# Reading a nanobody's contacts on a RelE/ParE family toxin

The target is a bacterial type II toxin-antitoxin system RelE/ParE family toxin.

Target sequence: MFSIEYYNEAVQRDILALPAPLLARYAGLTRRMTIDGPNLAEPHTKAFGDGLFELRLKATNGIARVFYCTLVGRRIVMLHGSVKKTQTTPVRHRRLAEIRMRNVKKC

Starting nanobody, numbered straight along the chain: EVQLVESGGGLVQAGGSLGLSCSASGLISSFPLMGWYRQAPGKQREFVARILLDGGTKYADTVKGRFTISRDNAKNTVYLQMNSLKPEDTAVYYCSSYNDDATQYWGQGTLVTVSS

Computed backbone of the complex, before any changes:
């Protein structure tokens, strides 16, 4: 099984503070990731290459995106989450996730 | 299709304890988020506690340290253990859950009365 980790406490706090419908989507999809692996395919996940992924959360009250990566040993690390006004993800959120992915992989 | 059935409500003296349970029935098998809300007479429904599939919990500040939420995933059942009850805890308690599609379901409510 895969394990879910968070880049830091702030990332964990931000993701787990999502509004309840989006949090329910997060909890259900991340449970599937622990069983089936980090790539659930579209519409649930998007793979960017180099092990970077985006979890796509949609519910009646809005949309959210959670970037994550994979590490050796069946580890999934949540890098950055944000609530979105639109379906598109601003470039700055992806850049932050890429920086954090590099940081966790240096270890 | 999905029915949430609460039980365990009743009359209890201040300082006492009461356990609530809520079972989900129907064709849907997964509830990533389950929880409890309450509504006192003349007030808005308010959050009490919620629990995720992995056991992660959150509580309203007014109940922290006195109430404990738990779940049995095999039975699709959520529990609320209420200790050190106060008259202010008097309310109709509602079970709530979300399925994988983030559809929210509500129980019928169970009355908890805490006498002084």
């Amino acid at each position: 099984m895969f394990s879910i980790e968070y880049y830091n406490e702030a990332v964990q706090r931000d993701i787990l503070a999502l509004p309840a419908p989006l949090l329910a989507r997060y909890a259900g999809l991340t449970r599937r990731m622990t069983i089936d692996g980090p790539n659930l395919a579209e519409p649930h996940t998007k793979a960017f290459g180099d092990g970077l992924f985006e979890l796509r959360l949609k519910a009646t009250n809005g949309i959210a995106r959670v970037f994550y990566c994979t590490l050796v040993g069946r580890r999934i690390v949540m890098l950055h989450g944000s609530v979105k006004k639109t379906q598109t993800t601003p470039v700055r959120h992806r850049r932050l996730a890429e920086i954090r992915m590099r940081n966790v992989k240096k270890c | 299709e999905v029915q949430l059935v609460e039980s365990g409500g009743g009359l209890v003296q201040a300082g006492g304890s009461l356990g609530l349970s809520c079972s989900a029935s129907g064709l849907i098998s997964s509830f990533p988020l389950m929880g409890w809300y309450r509504q006192a007479p003349g007030k808005q429904r308010e959050f009490v506690a919620r629990i995720l599939l992995d056991g992660g919990t959150k509580y309203a500040d007014t109940v922290k340290g006195r109430f404990t939420i738990s779940r049995d995933n095999a039975k699709n059942t959520v529990y609320l253990q209420m200790n050190s009850l106060k008259p202010e805890d008097t309310a109709v308690y509602y079970c709530s859950s979300y399925n994988d599609d983030a559809t929210q379901y509500w129980g019928q409510g169970t009355l908890v009365t805490v006498s002084s």

Both the structures and the verdicts on binding in this talk were computed from predicted complexes; none of it was measured.

## Across the three loops

The first mutant took the starting design as the reference and carried p.Pro32Phe in CDR1, p.Leu52Tyr in CDR2 and p.Asp101Phe in CDR3. Engineered into the reference, these edits were predicted to loosen binding to the target by a wide margin, so the reference stayed put. There, Pro32 had rested on the target's Ala24, Ala27 and Gly28, Leu52 had sat against its Leu23, and Asp101 had only grazed its Arg25. The mutant gave no trustworthy placement, so its new contacts can't be read. Three bulky rings may have been too large here, though the trio can't be separated.

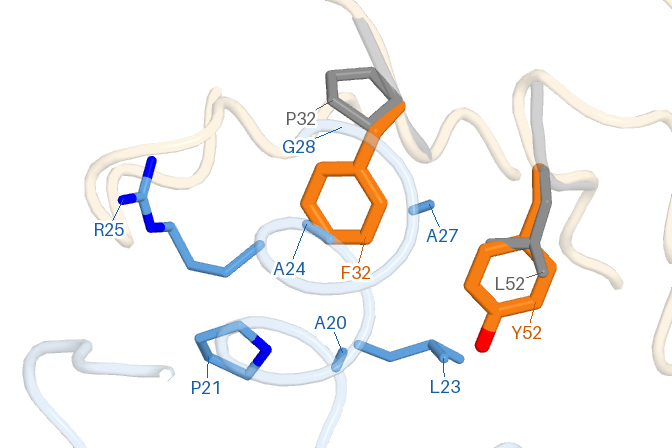
Close-up of p.Pro32Phe and p.Leu52Tyr laid onto the reference's pose, with old side chains gray, new ones orange and target residues, including Leu23, Ala24 and Ala27, blue. The close-ups each come from a single predicted structure, whose polar contacts are dashed; the discussion ignores those that don't recur across predictions.

The next mutant paired p.Tyr98Val with p.Ala102Ser, both in CDR3. In terms of binding the target, the pair presumably made the binder far inferior to the reference, which was kept. Tyr98 had lain across the target's Ala20, Pro21 and Ala24, and Ala102 had touched Pro21 and Arg25. Neither replacement could be placed with confidence. Valine is smaller than tyrosine and has no ring, which may have cost contact with that nonpolar patch.

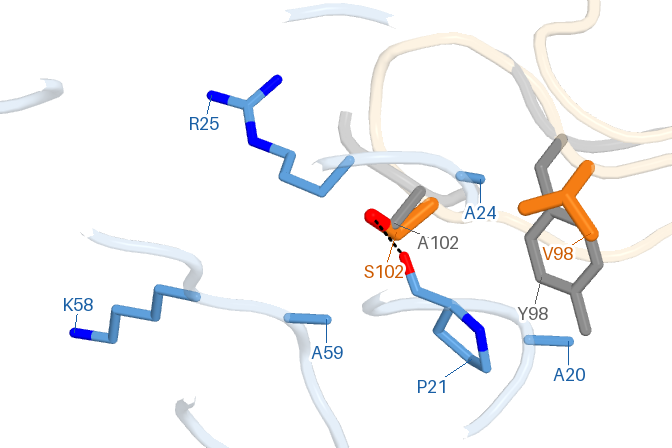
Close-up of p.Tyr98Val and p.Ala102Ser, with target residues Ala20, Pro21, Ala24 and Arg25 among those drawn.

Then came p.Leu33Ala in CDR1 with p.Asp100Glu and p.Asp101Gly in CDR3. With these three on the binder, predicted affinity decreased sharply relative to the reference, and none was carried forward. Leu33 had nestled against the target's Ala20, Leu23 and Ala24. The backbone of Asp100 had hydrogen-bonded to the target's Arg25, which Asp101 merely brushed. The mutant's own interface was too uncertain to interpret. Alanine's smaller side chain may have left the nonpolar patch poorly covered, but the other two edits could have contributed.

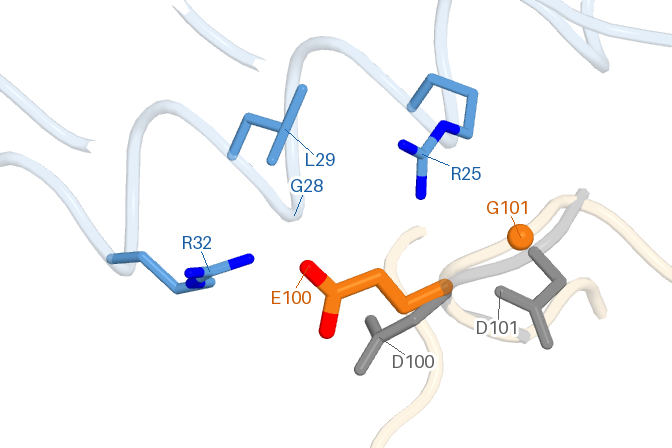
Close-up of p.Asp100Glu and p.Asp101Gly laid onto the reference's pose, near target residues Arg25, Gly28, Leu29 and Arg32.

## The CDR3 tip

The following mutant had one edit, p.Tyr98Glu. Engineered into the reference, it was predicted to loosen binding to the target severely, and the reference held. Tyr98 was still the residue covering the target's Ala20, Pro21 and Ala24; for Glu98 the model offered no dependable position. Here the edit stood alone, so the predicted loss belongs to it. The likely reason is that glutamate swaps a broad ring for a negative charge beside nonpolar neighbors.

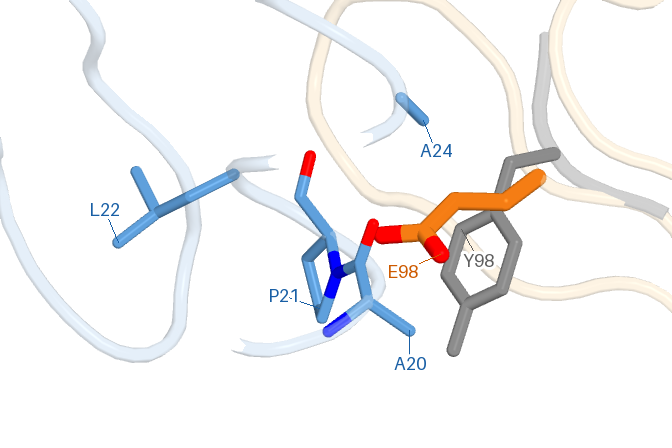
Close-up of p.Tyr98Glu laid onto the reference's pose, near target residues Ala20, Pro21, Leu22 and Ala24.

Three neighbors changed together next: p.Asp100Pro, p.Asp101Asn and p.Ala102Lys. In terms of binding the target, they presumably made the binder far inferior to the reference, which again went unchanged. The reference had the backbone hydrogen bond from Asp100 to the target's Arg25, a glancing touch from Asp101 on that arginine, and Ala102 against Pro21 and Arg25. No reliable arrangement replaced them. Lysine may have been a poor fit because it brings a positive charge near the target's positively charged Arg25, but the edits weren't tested apart.

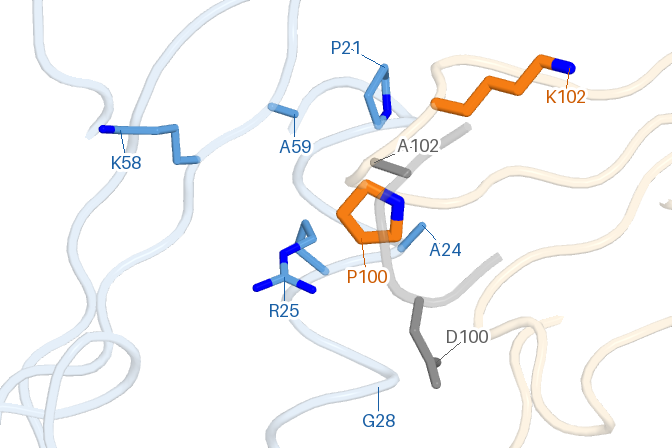
Close-up of p.Asp100Pro and p.Ala102Lys laid onto the reference's pose, with target residues Pro21, Ala24 and Arg25 among those drawn.

## The CDR2 strip

In CDR2, the next mutant carried only p.Leu53Ile. With this edit on the binder, predicted affinity increased greatly relative to the reference, and Ile53 became part of the new reference. Leu53 had leaned on the target's Arg31; Ile53 leaned on Ala27 instead. Leucine and isoleucine are equally nonpolar and contain the same atoms, differing only in where the side chain branches. That shape may matter here, but one exchanged neighbor doesn't explain so large a predicted gain.

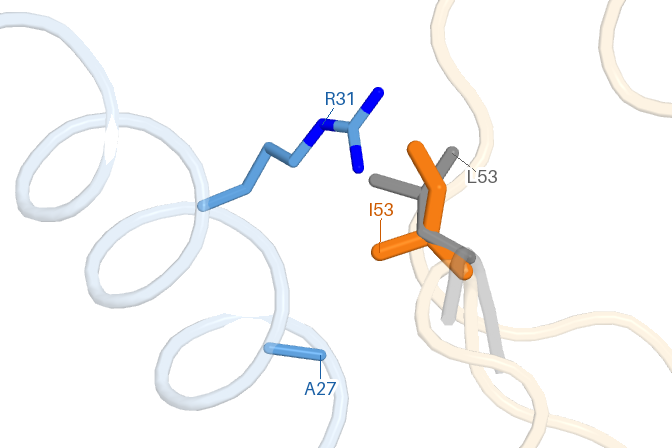
Close-up of p.Leu53Ile, near target residues Ala27 and Arg31.

On that reference, the next mutant combined p.Leu52Ile and p.Lys58Tyr in CDR2 with p.Ala102Val in CDR3. Engineered in together, the edits were predicted to tighten binding to the target plainly, and all three were carried forward. Leu52 had met only the target's Leu23, while Ile52 met Leu16, Leu23, Tyr26 and Ala27. Lys58 had held no lasting contact; Tyr58 settled on Leu16 and Ala17. Val102 kept Pro21 and Arg25 and added Ala24. The unedited Arg50 also gained a side-chain hydrogen bond to the backbone of the target's Leu18. Wider nonpolar contact probably helped, but no single edit can claim the credit.

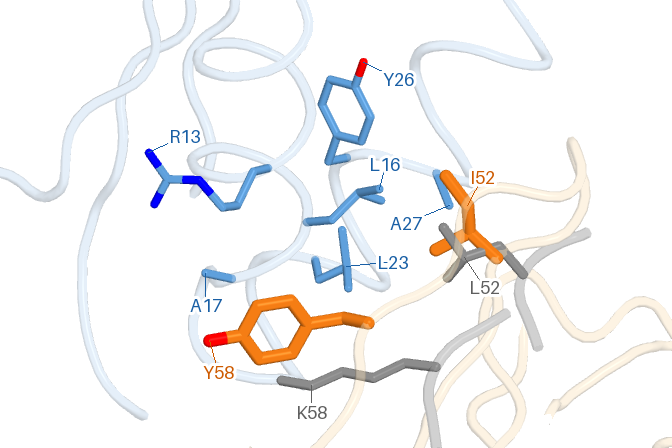
Close-up of p.Leu52Ile and p.Lys58Tyr, with target residues Leu16, Ala17, Leu23, Tyr26 and Ala27 among those drawn.

The mutant after that joined p.Gly56Leu in CDR2 to p.Gln104Glu in CDR3. In terms of binding the target, the two presumably made the binder clearly superior to the reference, and both were kept. Gly56 had just brushed the target's Leu16, whereas Leu56 lay against Tyr6, Gln12 and Leu16. Residue 104 had no lasting target contact before or after. Leucine supplies a nonpolar side chain where glycine has none, a likely source of the gain, though Glu104's share remains unknown.

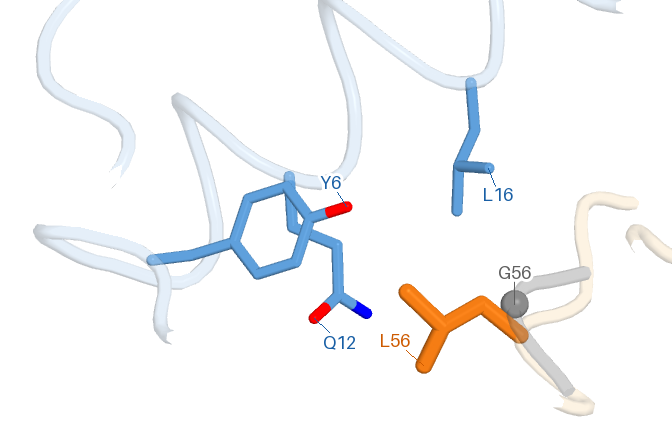
Close-up of p.Gly56Leu, near target residues Tyr6, Gln12 and Leu16.

Next, p.Arg50Leu and p.Leu56Ile were made together, both in CDR2. With the pair on the binder, predicted affinity decreased sharply relative to the reference, and neither was adopted. By now the side chain of Arg50 hydrogen-bonded to the backbone of the target's Leu16 and Leu18 while also lying on Leu23. Leu50 kept only Leu23. Ile56 held Tyr6 and Leu16 but lost Gln12, and unedited Ile52 lost Leu16. Leucine's side chain can't form hydrogen bonds, which may account for much of the loss, though the pair was never split.

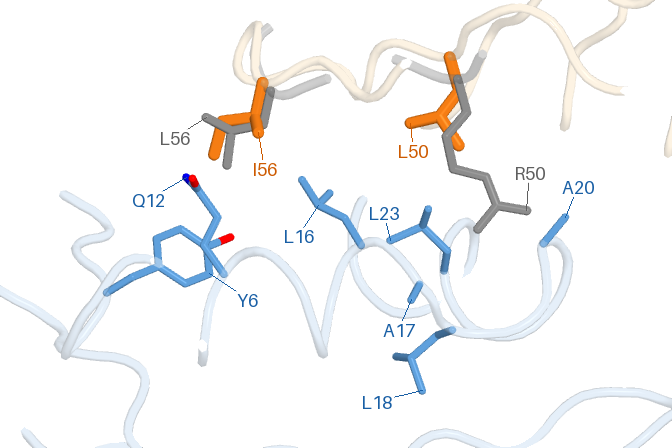
Close-up of p.Arg50Leu and p.Leu56Ile, with target residues Tyr6, Gln12, Leu16, Leu18 and Leu23 among those drawn.

## The middle of the binding face

Back in CDR1, a mutant carried p.Leu33Arg alone. Engineered into the reference, the edit was predicted to loosen binding to the target drastically, and it was dropped. Leu33 still sat against the target's Ala20, Leu23 and Ala24, but Arg33 found no position the model could stand behind. A positive charge probably sits badly among those nonpolar side chains, and this time no companion edit clouds the result.

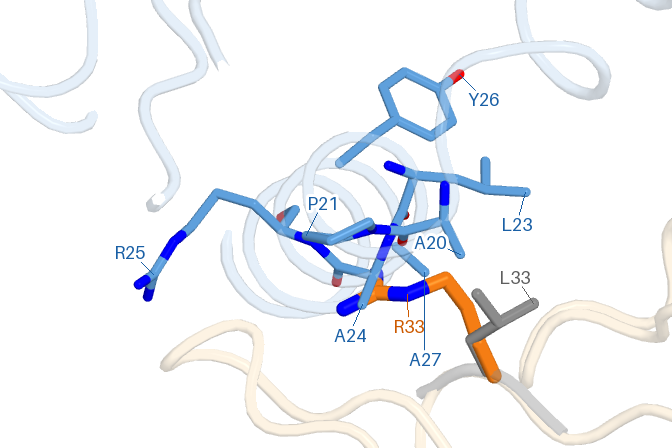
Close-up of p.Leu33Arg laid onto the reference's pose, with target residues Ala20, Leu23 and Ala24 among those drawn.

Another mutant brought together p.Arg50Phe in CDR2 and p.Tyr98Pro in CDR3. In terms of binding the target, the pair presumably made the binder far inferior to the reference, which stood. At stake were Arg50's hydrogen bonds to the backbone of the target's Leu16 and Leu18, its contact with Leu23, and Tyr98's cover over Ala20, Pro21 and Ala24. The replacements had no dependable contacts. Phenylalanine can't replace arginine's side-chain hydrogen bonds, a possible cause, but proline at 98 may have done equal harm.

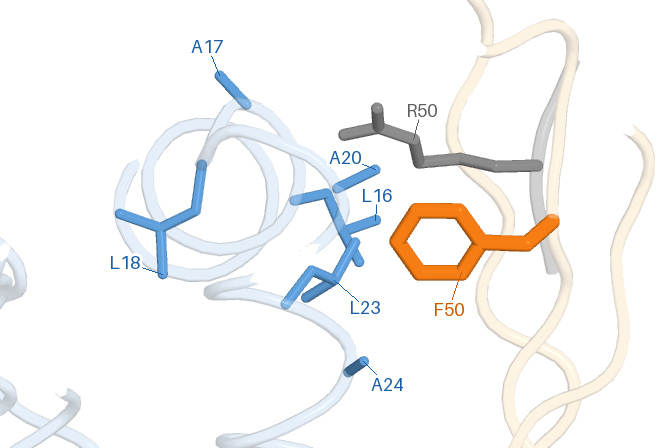
Close-up of p.Arg50Phe, with target residues Leu16, Leu18 and Leu23 among those drawn.

The next mutant held a single CDR2 edit, p.Ile52Arg. With it on the binder, predicted affinity decreased sharply relative to the reference, so Ile52 remained. Ile52 had been touching the target's Leu16, Leu23 and Ala27, and Arg52 could not be placed convincingly. The likely problem was a charged side chain in a nonpolar setting.

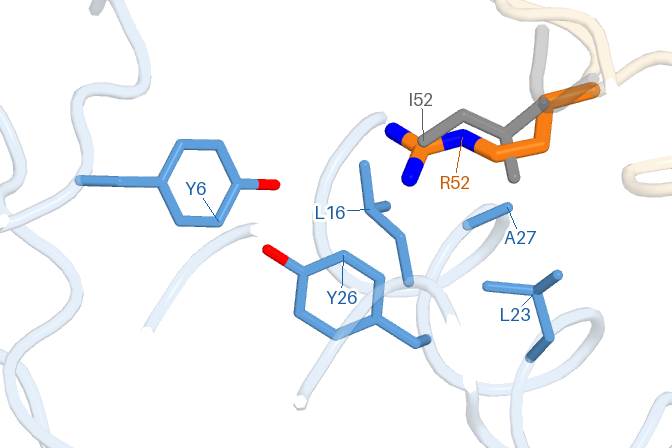
Close-up of p.Ile52Arg, near target residues Tyr6, Leu16, Leu23, Tyr26 and Ala27.

All three loops changed in the mutant with p.Leu33Glu, p.Arg50Asn and p.Tyr98Gln. Engineered into the reference, the edits were predicted to loosen binding to the target by a large margin, and none survived. Leu33 and Tyr98 had shared the target's Ala20 and Ala24, with Leu23 also touching Leu33 and Pro21 touching Tyr98. Arg50 had supplied its hydrogen bonds to the backbone of Leu16 and Leu18. The mutant's interface couldn't be read. Charged or polar side chains at 33 and 98 probably suited that nonpolar patch poorly, though Asn50 may also have contributed.

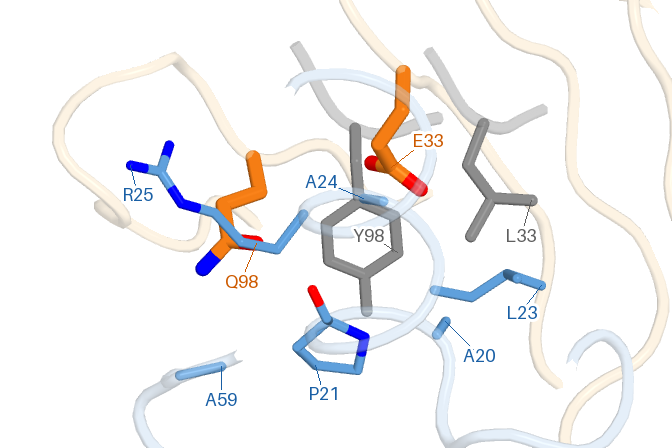
Close-up of p.Leu33Glu and p.Tyr98Gln, with target residues Ala20, Pro21, Leu23 and Ala24 among those drawn.

A related mutant carried p.Ser30Ala and p.Leu33Glu in CDR1 plus p.Tyr98Gly in CDR3. In terms of binding the target, the trio presumably made the binder far inferior to the reference, which was retained. Ser30 had hydrogen-bonded to the target's Arg31, while Leu33 and Tyr98 covered the patch around Ala20 and Ala24. Nothing reliable could be seen in their place. Glycine has no side chain to cover that patch, one plausible reason among three entangled edits.

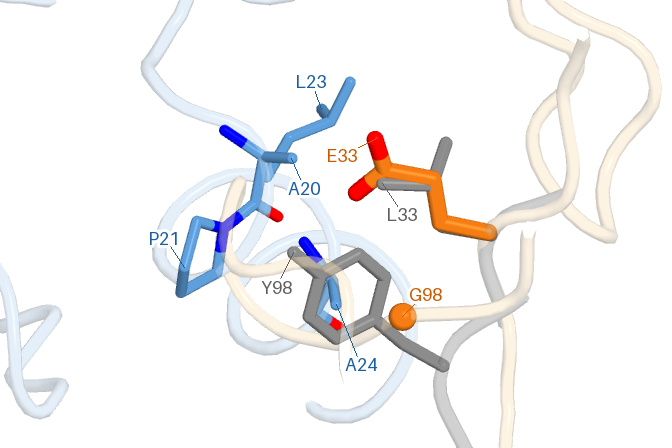
Close-up of p.Leu33Glu and p.Tyr98Gly laid onto the reference's pose, near target residues Ala20, Pro21, Leu23 and Ala24.

## CDR2 and its neighbors

Two CDR2 edits followed, p.Leu56Ser and p.Tyr58Arg. With both on the binder, predicted affinity decreased sharply relative to the reference, and both were discarded. Ser56 gained a hydrogen bond to the target's Gln12 and kept Leu16, but lost Tyr6. Tyr58 had touched Arg13, Leu16 and Ala17; Arg58 kept only Ala17. Less nonpolar contact probably outweighed the new hydrogen bond, with the two edits' shares unresolved.

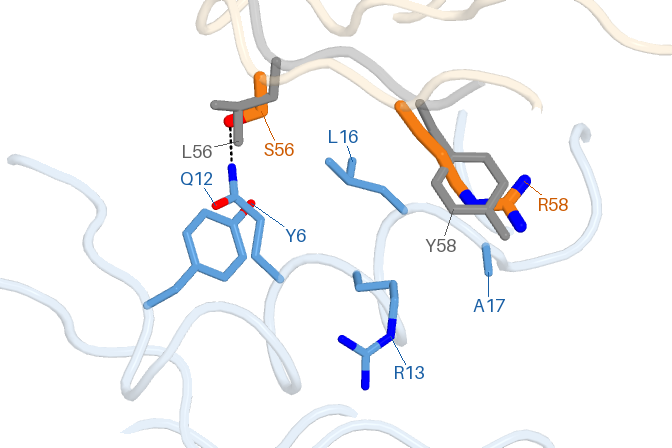
Close-up of p.Leu56Ser and p.Tyr58Arg, near target residues Tyr6, Gln12, Arg13, Leu16 and Ala17.

The next mutant carried p.Pro32Gly in CDR1 with p.Arg50Pro and p.Ile53Thr in CDR2. Engineered into the reference, the edits were predicted to loosen binding to the target heavily, and the reference didn't move. Pro32 had rested on the target's Ala27 and Gly28; Gly32 only skimmed Ala27. Pro50 kept none of Arg50's contacts, and Thr53 scarcely met Arg31, where Ile53 had been resting. Among unedited residues, Ile52 lost Leu16, Tyr58 lost Ala17 and Tyr98 lost Pro21. The backbone of Asp100 did gain a hydrogen bond to Arg25, but that probably couldn't offset such widespread losses.

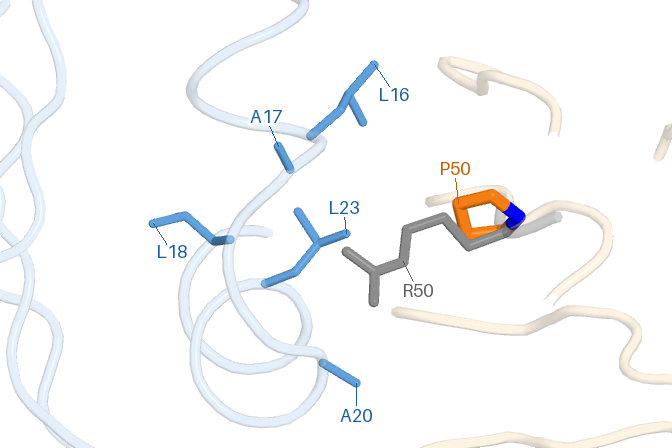
Close-up of p.Arg50Pro, near target residues Leu16, Ala17, Leu18, Ala20 and Leu23.

A further mutant joined p.Arg50Ile in CDR2 to p.Val102Trp in CDR3. In terms of binding the target, the pair presumably made the binder far inferior to the reference, so Arg50 and Val102 stayed. Arg50 had its hydrogen bonds to the backbone of Leu16 and Leu18, and Val102 touched the target's Pro21, Ala24 and Arg25. Neither new side chain had a credible placement. Tryptophan may be too large for a spot that valine fits, but Ile50 also gave up arginine's hydrogen-bonding ability.

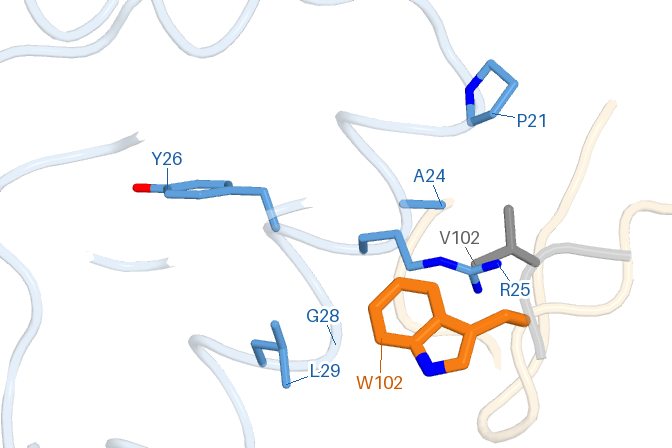
Close-up of p.Val102Trp, with target residues Pro21, Ala24 and Arg25 among those drawn.

One mutant changed only p.Tyr58Leu. With this edit on the binder, predicted affinity roughly matched that of the reference, and Tyr58 was kept. Leu58 still touched the target's Leu16 and Ala17 and lost only Arg13. Both side chains offer nonpolar surface, so the aromatic ring itself may not be essential here.

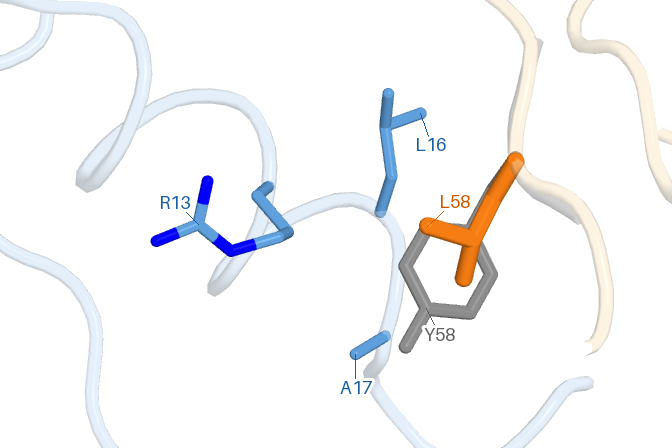
Close-up of p.Tyr58Leu, near target residues Arg13, Leu16 and Ala17.

The last mutant combined p.Leu33Phe in CDR1 with p.Leu56Ala and p.Thr57Val in CDR2. Engineered into the reference, the edits were predicted to loosen binding to the target by a wide margin, and the reference stayed. Yet Phe33 kept Ala20, Leu23 and Ala24, and Ala56 kept Tyr6, Gln12 and Leu16. Thr57 had only skimmed Leu16, while the backbone of Val57 hydrogen-bonded to Gln12. Asp54 gained a hydrogen bond to Tyr6, and Ile52 exchanged Leu16 for Tyr26. These contacts don't explain the predicted loss.

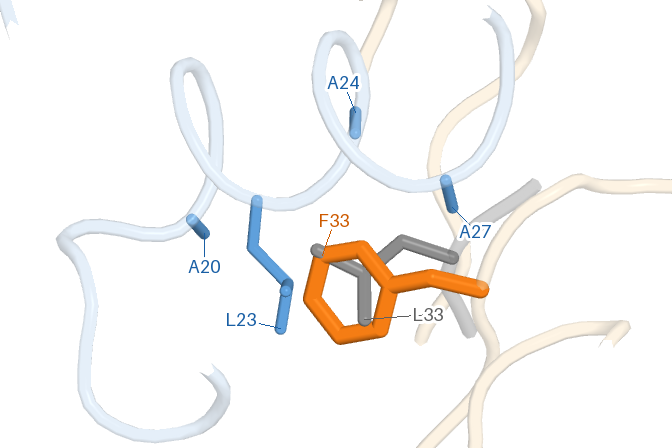
Close-up of p.Leu33Phe, near target residues Ala20, Leu23, Ala24 and Ala27.

The best design was therefore the reference set by p.Gly56Leu and p.Gln104Glu, which also carried p.Leu52Ile, p.Leu53Ile, p.Lys58Tyr and p.Ala102Val. Its predicted binding was far stronger than the starting design's.

Final nanobody: EVQLVESGGGLVQAGGSLGLSCSASGLISSFPLMGWYRQAPGKQREFVARIIIDGLTYYADTVKGRFTISRDNAKNTVYLQMNSLKPEDTAVYYCSSYNDDVTEYWGQGTLVTVSS

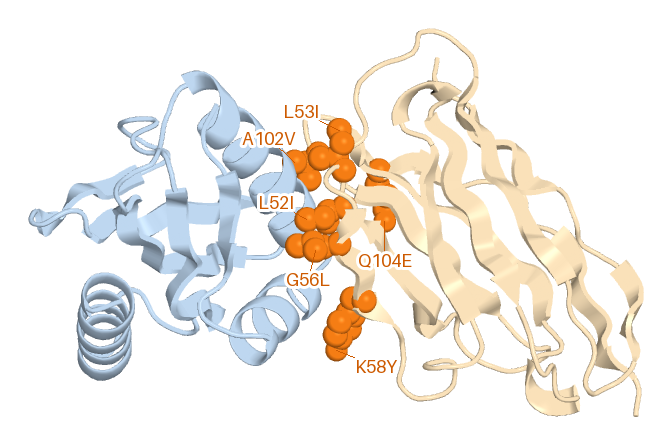
The whole final complex, with the target pale blue, the binder pale orange and the side chains that differ from the start shown as orange spheres.

## What this target wants from a binder

The predictions favor a nonpolar surface over the target's helical patch from Leu16 to Ala27, with a few well-placed hydrogen bonds. Leu33 and Tyr98 cover its Ala20 and Ala24. Arginine at 33 and glutamate at 98 each failed in the predictions on their own, so charge is best avoided there. Smaller or polar replacements also fared badly, but always alongside other edits.

In CDR2, the predictions favor isoleucine at 52 and 53. Ile53 earned its place alone, while Ile52 arrived in company; arginine at 52 was clearly disfavored by itself. Leucine at 56 looks useful for reaching Tyr6, Gln12 and Leu16, though it was never isolated from Glu104. At 58, tyrosine and leucine were predicted to be about equal, so a nonpolar surface seems to matter more than a ring.

Arg50 is the polar exception, its side chain hydrogen-bonding to the backbone of Leu16 and Leu18. Every mutant that replaced it was predicted to be far worse, but each also changed something else. At 102, valine came with a predicted gain, whereas serine, lysine and tryptophan came with losses, all in combinations. Keeping Pro32 and Ser30 is the cautious choice on similarly mixed evidence.

Contacts alone remain an incomplete guide, as the last mutant showed, and whether any of these designs really binds is unknown.